# Varying a minibinder against a VapC family ribonuclease

The surface covered by this binder is a patch of strands, helices and connecting loops, where hydrophobic side chains mix with charged and polar ones. It belongs to a VapC toxin family PIN domain ribonuclease from an Acidobacteriota bacterium.

Target sequence: MIVYLDSSSLLKLYLADEAGGDEVRQVLAMADTAATSSVAYTEARSTFARRRRERKLSHELFRIIRSEFDADWPHYFAVEPTAGLFNEAGELAEKYRLRALDAIHLASFVAVARAIGSPEVEFSSFDSRLNRAAASALRSIKRVRKLP

Starting minibinder, 94 residues: SANDELIEFVLEKFKEAAAAEDLPAAFKELKADAFDKAEELSKKLGGQLIFVSSWKKKDGKIIHYGMALLSEDALLWMRLEADEDGNVELETKQ

Predicted structure:
């Protein structure tokens, strides 16, 4: 089983003051691996830097979190931002009225779910619109895959 | 098939990478080589590539996960696992 983390869920693993981190860790404990989009690397690094500038992280904690994230990053199942992915993301952004990065996450989740089977992939996000879109997209995958 | 070519290519690279002394460096090279091969195959099929590659070490085993959409009709997922004795297991879904 694979869990797909969008940025909102991914960040909770590294930012101790955010609510929901224990929920994400529980889902990860049941998963064989975590998937995400490779754009989440930049999203996370940008967020850590912003928290440092806003003095919500000490210099030492910022360095620790950045180092831990960089060490973890090669082990995430990160979907690469190819032209094919961006085209799919554009279609989903129109269909579900998503912001660009949310649509990239949804397209990445759908790609993983199509490849390994929808029952084997869970979606983790703290964005309610994106969670509704993911549930809808997952149902569409199940109908198509039933036609051997 | 294109999927079979990619599977064989990645299997050979995985055996080399799993035996290396510097696993992070070896798997970085495997990812680059696998991406180049997948891109070549996707172009021949007229497809738009979607690609994922990652690895981890767990319980003394080295595990590689790969996914490629080479074309609308060529979707591949693979899992490669090497134990401490060098035995390799392969799982695919197409």

The structures and effects on binding described here are a prediction model's presumably sensible guesses, and none was measured. Each trial mutated the best design so far, and every mutation was in the binder.

## 1. Leu49→Arg

Leu49→Arg, in a binder loop, was predicted to be deleterious. It exchanged a hydrophobic side chain for a long, positively charged one. Neither the starting design nor the variant could be placed reliably on the target, so contacts offered no explanation.

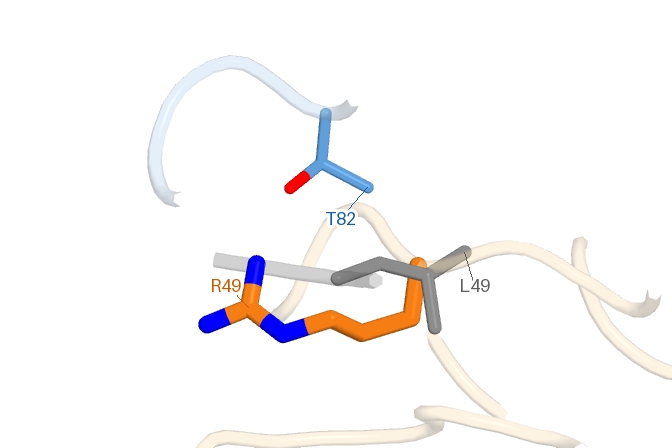
Leu49→Arg near target Thr82, with the old side chain in gray, the new one in orange and the target in blue. Here and below, any dashes link polar atoms that lie close in one sampled model; only those that persist from model to model count as bonds in the text.

## 2. Leu49→Thr/Trp55→Leu

The pair Leu49→Thr/Trp55→Leu was inferior to the start by the score. The loop residue became smaller and more polar, while the binder's first strand lost a large aromatic ring. The binding mode remained uncertain, and neither mutation could be blamed individually. The starting design was retained.

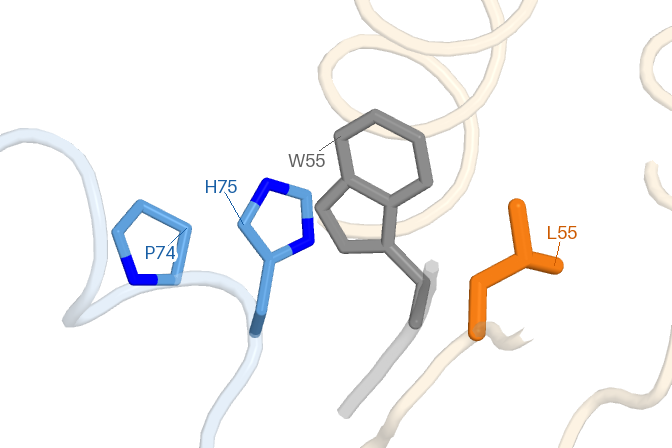
Trp55→Leu with target Pro74 and His75.

## 3. Trp77→Tyr/Arg79→Lys

Trp77→Tyr/Arg79→Lys, both in the binder's third strand, was predicted to boost binding greatly. The complex now had a well-defined arrangement, with Tyr77 lying against target Phe77, Ala115 and Ile116. Lys79 made no consistent contact with the target.

The smaller tyrosine ring may have fitted this hydrophobic patch better than tryptophan, although neither mutation was tested alone. Both were carried forward.

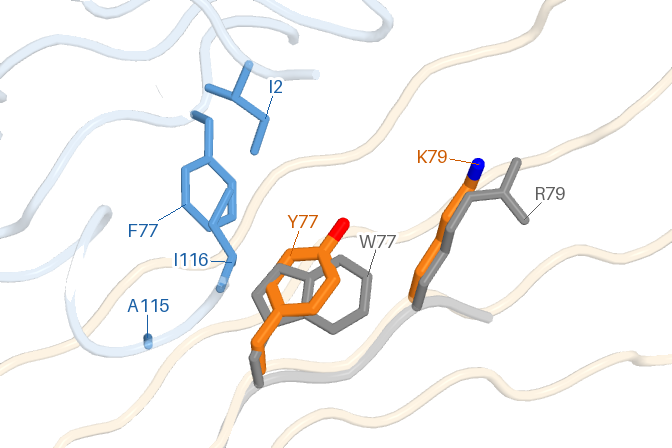
Trp77→Tyr/Arg79→Lys with target Ile2, Phe77, Ala115 and Ile116.

## 4. Ile50→Gln/Lys56→His

Ile50→Gln/Lys56→His, in the first strand, was predicted to be strongly deleterious. Ile50 had rested on target Gly84, Leu85 and Ala111, while Lys56 had touched target His75 and hydrogen-bonded to the backbone of Asp32. The variant no longer docked convincingly. Putting a polar amide on a nonpolar patch was a plausible cause, but the histidine may have contributed.

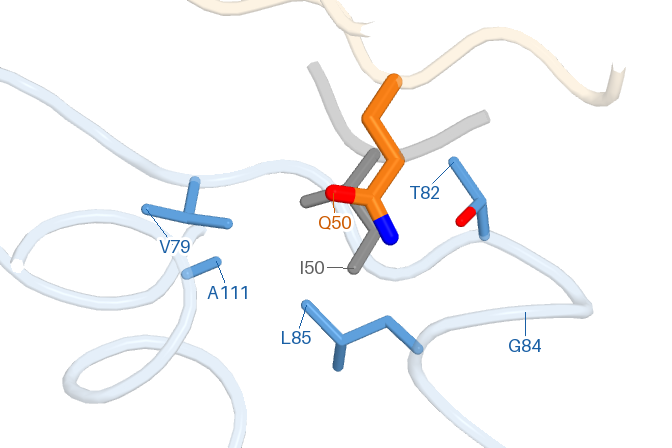
Ile50→Gln with target Val79, Thr82, Gly84, Leu85 and Ala111.

## 5. Lys31→Tyr

In the binder's second helix, Lys31→Tyr was predicted to diminish binding sharply. Lys31 had lain alongside target Glu80 and formed a salt bridge with it. With tyrosine, the binder's placement became uncertain. An uncharged ring cannot replace that ion pair, which probably accounted for the loss, though its bulk may also have mattered.

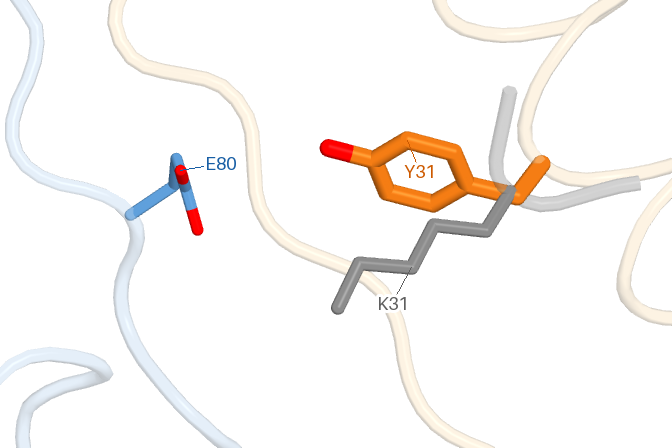
Lys31→Tyr beside target Glu80.

## 6. Leu69→Ile

Leu69→Ile, in the second strand, was far superior by the score. Leucine had only grazed target Arg114, whereas isoleucine settled against target Ala111. Moving the side chain's branch closer to the backbone may have improved the fit to the target helix, and such branching also suits strands.

Binder Ser54 lost contact with target Phe77, as did binder Tyr77 with target Ala115, but the variant became the best design so far.

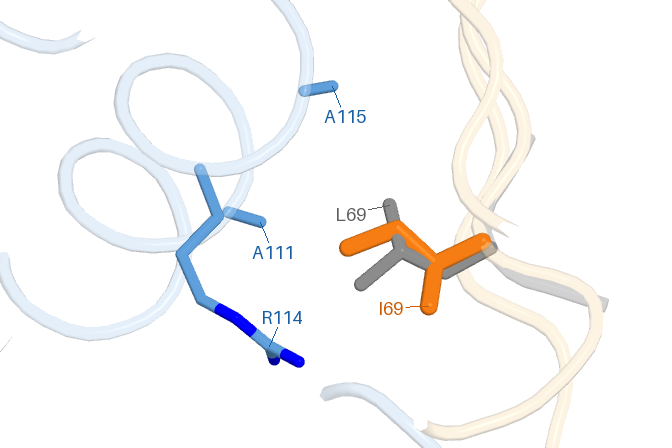
Leu69→Ile with target Ala111, Arg114 and Ala115.

## 7. Tyr65→Met

Tyr65→Met, also in the second strand, was predicted to be neutral. Methionine covered target Thr33 and Phe77 as tyrosine had, suggesting that this packing did not require an aromatic ring. Tyrosine stayed.

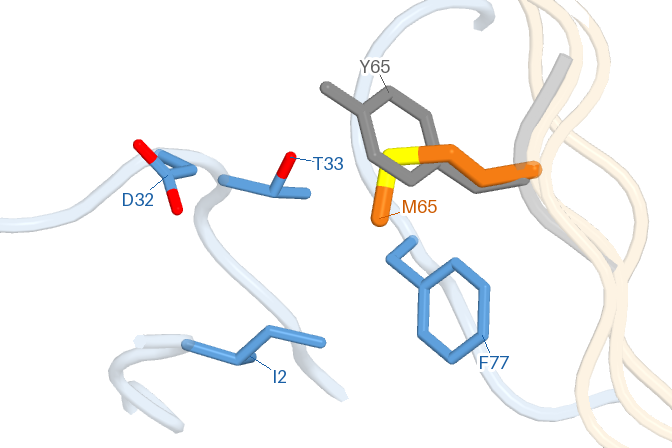
Tyr65→Met with target Ile2, Asp32, Thr33 and Phe77.

## 8. Val52→Ala

The first-strand mutation Val52→Ala was predicted to be beneficial. Valine had contacted target Phe77, Ala78 and Val79, and alanine gave up only Ala78. Nearby, binder Ser54 gained packing against target His75 and Phe77, and binder Tyr65 against target Asp32, although binder Tyr77 lost contact with target Phe77.

A smaller side chain may have let the neighbouring part of the sheet sit closer to the target. Ala52 was carried forward.

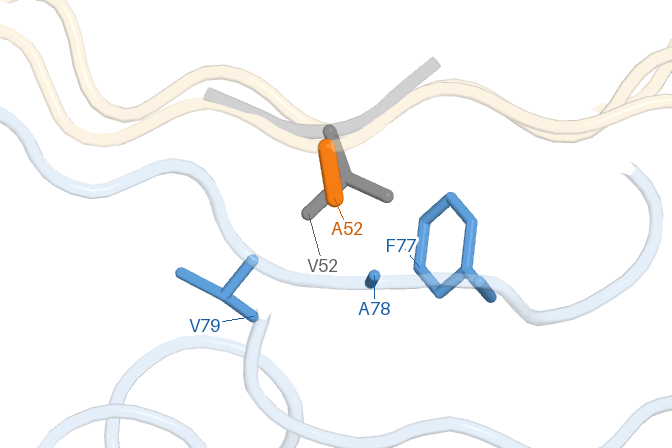
Val52→Ala with target Phe77, Ala78 and Val79.

## 9. Lys56→Glu/Tyr65→Arg

Lys56→Glu/Tyr65→Arg left predicted binding about the same. Both original residues had hydrogen-bonded to the backbone of target Asp32, and neither replacement did. Glu56 merely brushed target Asp32 and His75, while Arg65 kept the packing against Thr33 and Phe77. Binder Tyr77 also regained target Phe77. The hydrogen bonds therefore seemed dispensable, or their loss was offset. The pair was not kept.

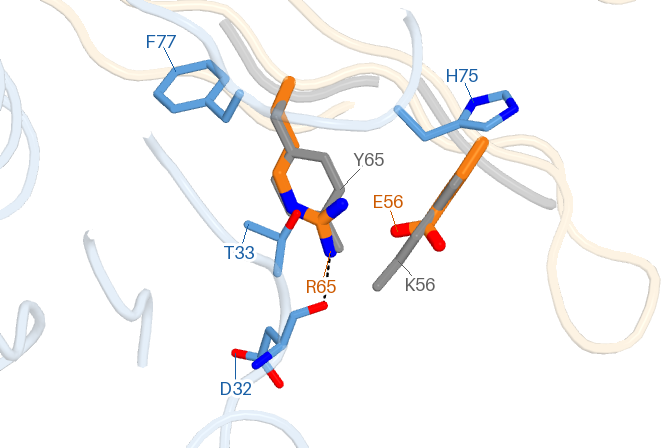
Lys56→Glu/Tyr65→Arg with target Asp32, Thr33, His75 and Phe77.

## 10. Tyr65→Gln

By the score, Tyr65→Gln was level with the best design so far, and it was not adopted. Glutamine still lay against target Thr33 and Phe77, but hydrogen-bonded to Thr33 instead of Asp32. Elsewhere, binder Lys93 gained a hydrogen bond to the backbone of target Ile116, and binder Tyr77 parted from target Ile2. Reach appeared to matter more than polarity at position 65.

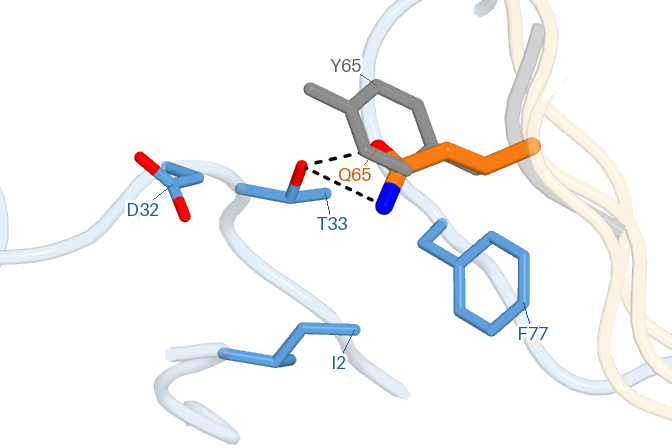
Tyr65→Gln with target Ile2, Asp32, Thr33 and Phe77.

## 11. Ser54→Val

Ser54→Val, in the first strand, was predicted to diminish binding. Valine kept serine's contacts with target His75 and Phe77 and added Tyr76, so lost packing was not the explanation. The branched side chain may have crowded a close approach between the proteins, or serine's polarity may have suited the site better.

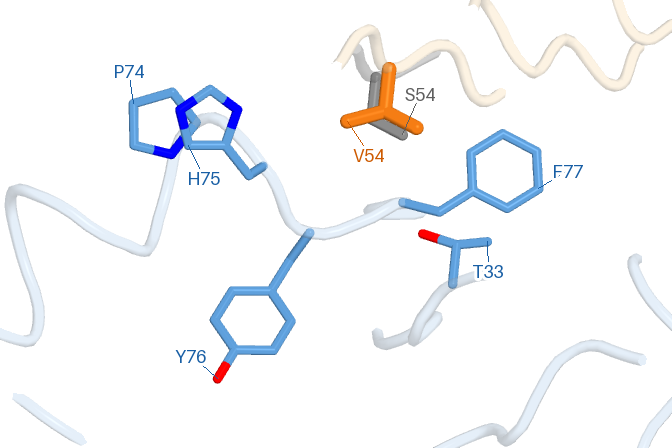
Ser54→Val with target Thr33, Pro74, His75, Tyr76 and Phe77.

## 12. Phe51→Ala

Phe51→Ala gave a design that was inferior by the score. The backbone hydrogen bond between this first-strand position and target Glu80 survived, but Phe35, in the binder's second helix, shifted from target Thr82 to Glu80. The Phe51 ring may therefore have helped indirectly, by supporting that helix.

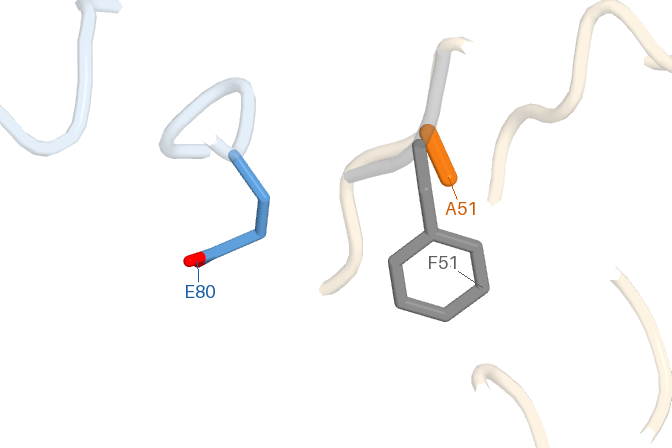
Phe51→Ala beside target Glu80.

## 13. Lys56→Gln/Leu75→Pro

Together, Lys56→Gln/Leu75→Pro were predicted to be neutral and were left behind. Gln56 preserved the hydrogen bond to the backbone of target Asp32. In the third strand, Leu75 had leaned on target Arg114, whereas proline only skimmed Arg114 and Ala115.

Other contacts may have compensated: binder Ile69 and the backbone of binder Glu72 engaged Arg114, and binder Lys93 formed a salt bridge with target Glu120. Meanwhile, binder Ser54 and Tyr77 lost target His75 and Ile2, respectively.

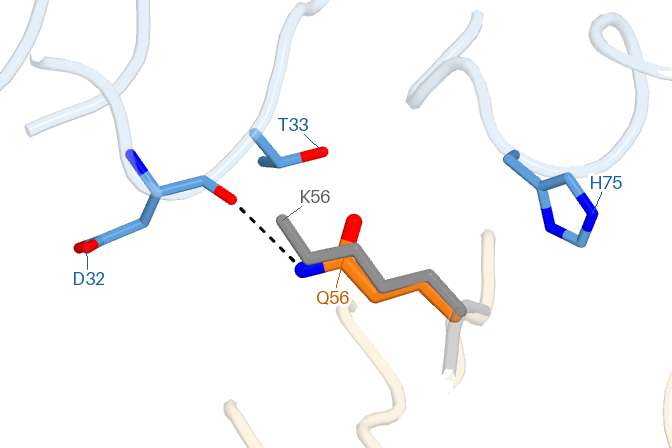
Lys56→Gln with target Asp32, Thr33 and His75.

## 14. Glu72→Phe

The loop mutation Glu72→Phe made little difference to predicted binding. Both residues had only glancing contact with target Arg114, so the position seemed too peripheral for either a negative charge or an aromatic ring to matter. Glutamate remained.

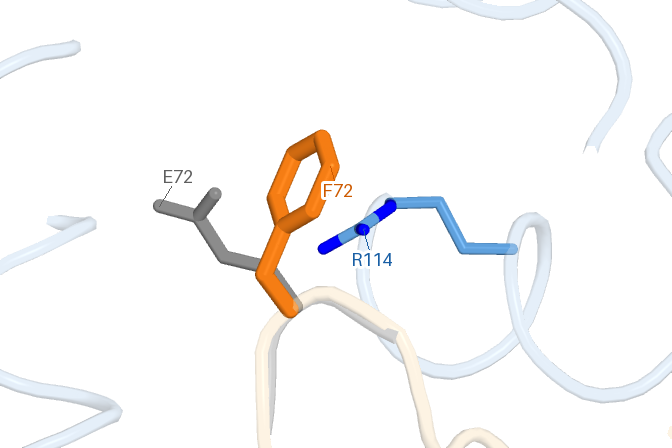
Glu72→Phe near target Arg114.

## 15. Ile50→His/Ala52→Gly

Ile50→His/Ala52→Gly was predicted to be deleterious. Histidine retained target Gly84 and Leu85 and reached Ala111, but glycine had only faint contact with Phe77, Ala78 and Val79. New contacts from binder Leu49 to target Thr82 and from binder Lys93 to target Glu120 did not rescue the design. Losing alanine's methyl group, loosening the strand or making position 50 more polar could each have been responsible.

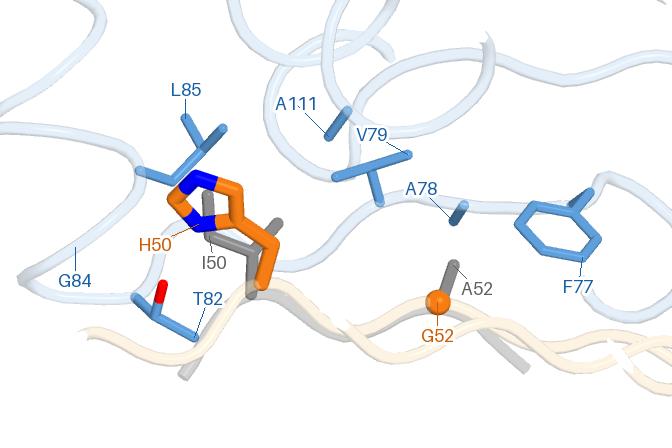
Ile50→His/Ala52→Gly with target Phe77, Val79, Gly84, Leu85 and Ala111.

## 16. Lys56→Gln

On its own, Lys56→Gln was predicted to be neutral, and lysine was retained. The hydrogen bond to the backbone of target Asp32 persisted. Binder Ser54 again lost target His75, and binder Tyr77 lost target Ile2, showing that those shifts did not require the proline of trial 13. A positive charge seemed unnecessary here.

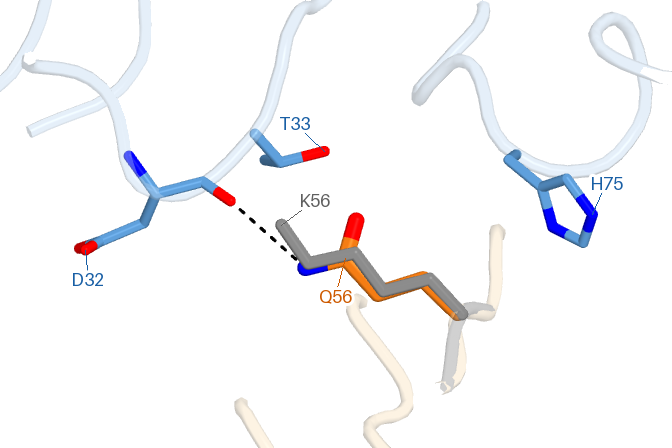
Lys56→Gln beside target Asp32, Thr33 and His75.

## 17. Phe51→Leu/Leu76→Glu

Phe51→Leu/Leu76→Glu was predicted to diminish binding. Leu51 kept the backbone hydrogen bond to target Glu80 and also packed against it, while position 76, in the third strand, still hardly reached target Ala115. Binder Lys31 lost its packing against Glu80, and binder Phe35 moved from target Thr82 to Glu80.

That shift echoed trial 12 and again suggested a supporting role for the Phe51 ring, although the new charge at position 76 may also have been costly.

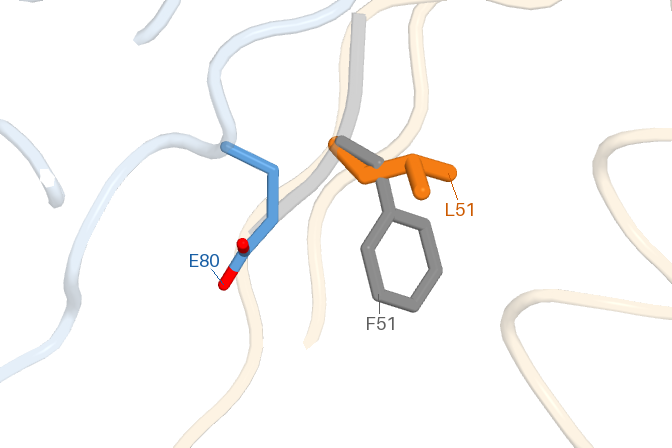
Phe51→Leu beside target Glu80.

## The resulting design

The best design overall came from trial 8 and carried Val52→Ala/Leu69→Ile/Trp77→Tyr/Arg79→Lys. It was far superior to the start by the score, and its interface was predicted with confidence.

Final sequence: SANDELIEFVLEKFKEAAAAEDLPAAFKELKADAFDKAEELSKKLGGQLIFASSWKKKDGKIIHYGMAILSEDALLYMKLEADEDGNVELETKQ

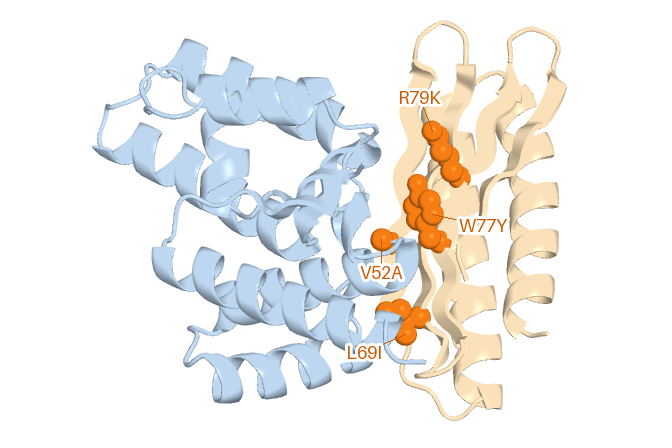
The whole final complex, with the target in pale blue, the binder in pale orange and the side chains that differ from the start as orange spheres.

## What this target wants from a binder

The predictions favored a binder sheet laid across the target's hydrophobic patch. Binder Met67, which was never varied, contacted target Phe77, Val79, Ala111, Val112 and Ala115. Around it, the preferred binder residues were a branched isoleucine at 69 against target Ala111 and a hydrophobic isoleucine at 50 against Gly84 and Leu85, with a tyrosine at 77 against Ile2, Ala115 and Ile116. The evidence for positions 50 and 77 came only from paired mutations.

Facing target residues His75 to Val79, small side chains were favored: alanine at binder position 52 and serine at 54. Target Glu80 was best served by a salt bridge from binder Lys31 and a backbone hydrogen bond from binder Phe51, whose ring seemed worth preserving. Binder positions 56, 65 and 72 accepted varied chemistry without a predicted gain.

The predictions argued against replacing Lys31 with an uncharged ring, shrinking Phe51 or placing valine at 52 or 54. Less certainly, they also disfavored a polar residue at 50 and glycine at 52.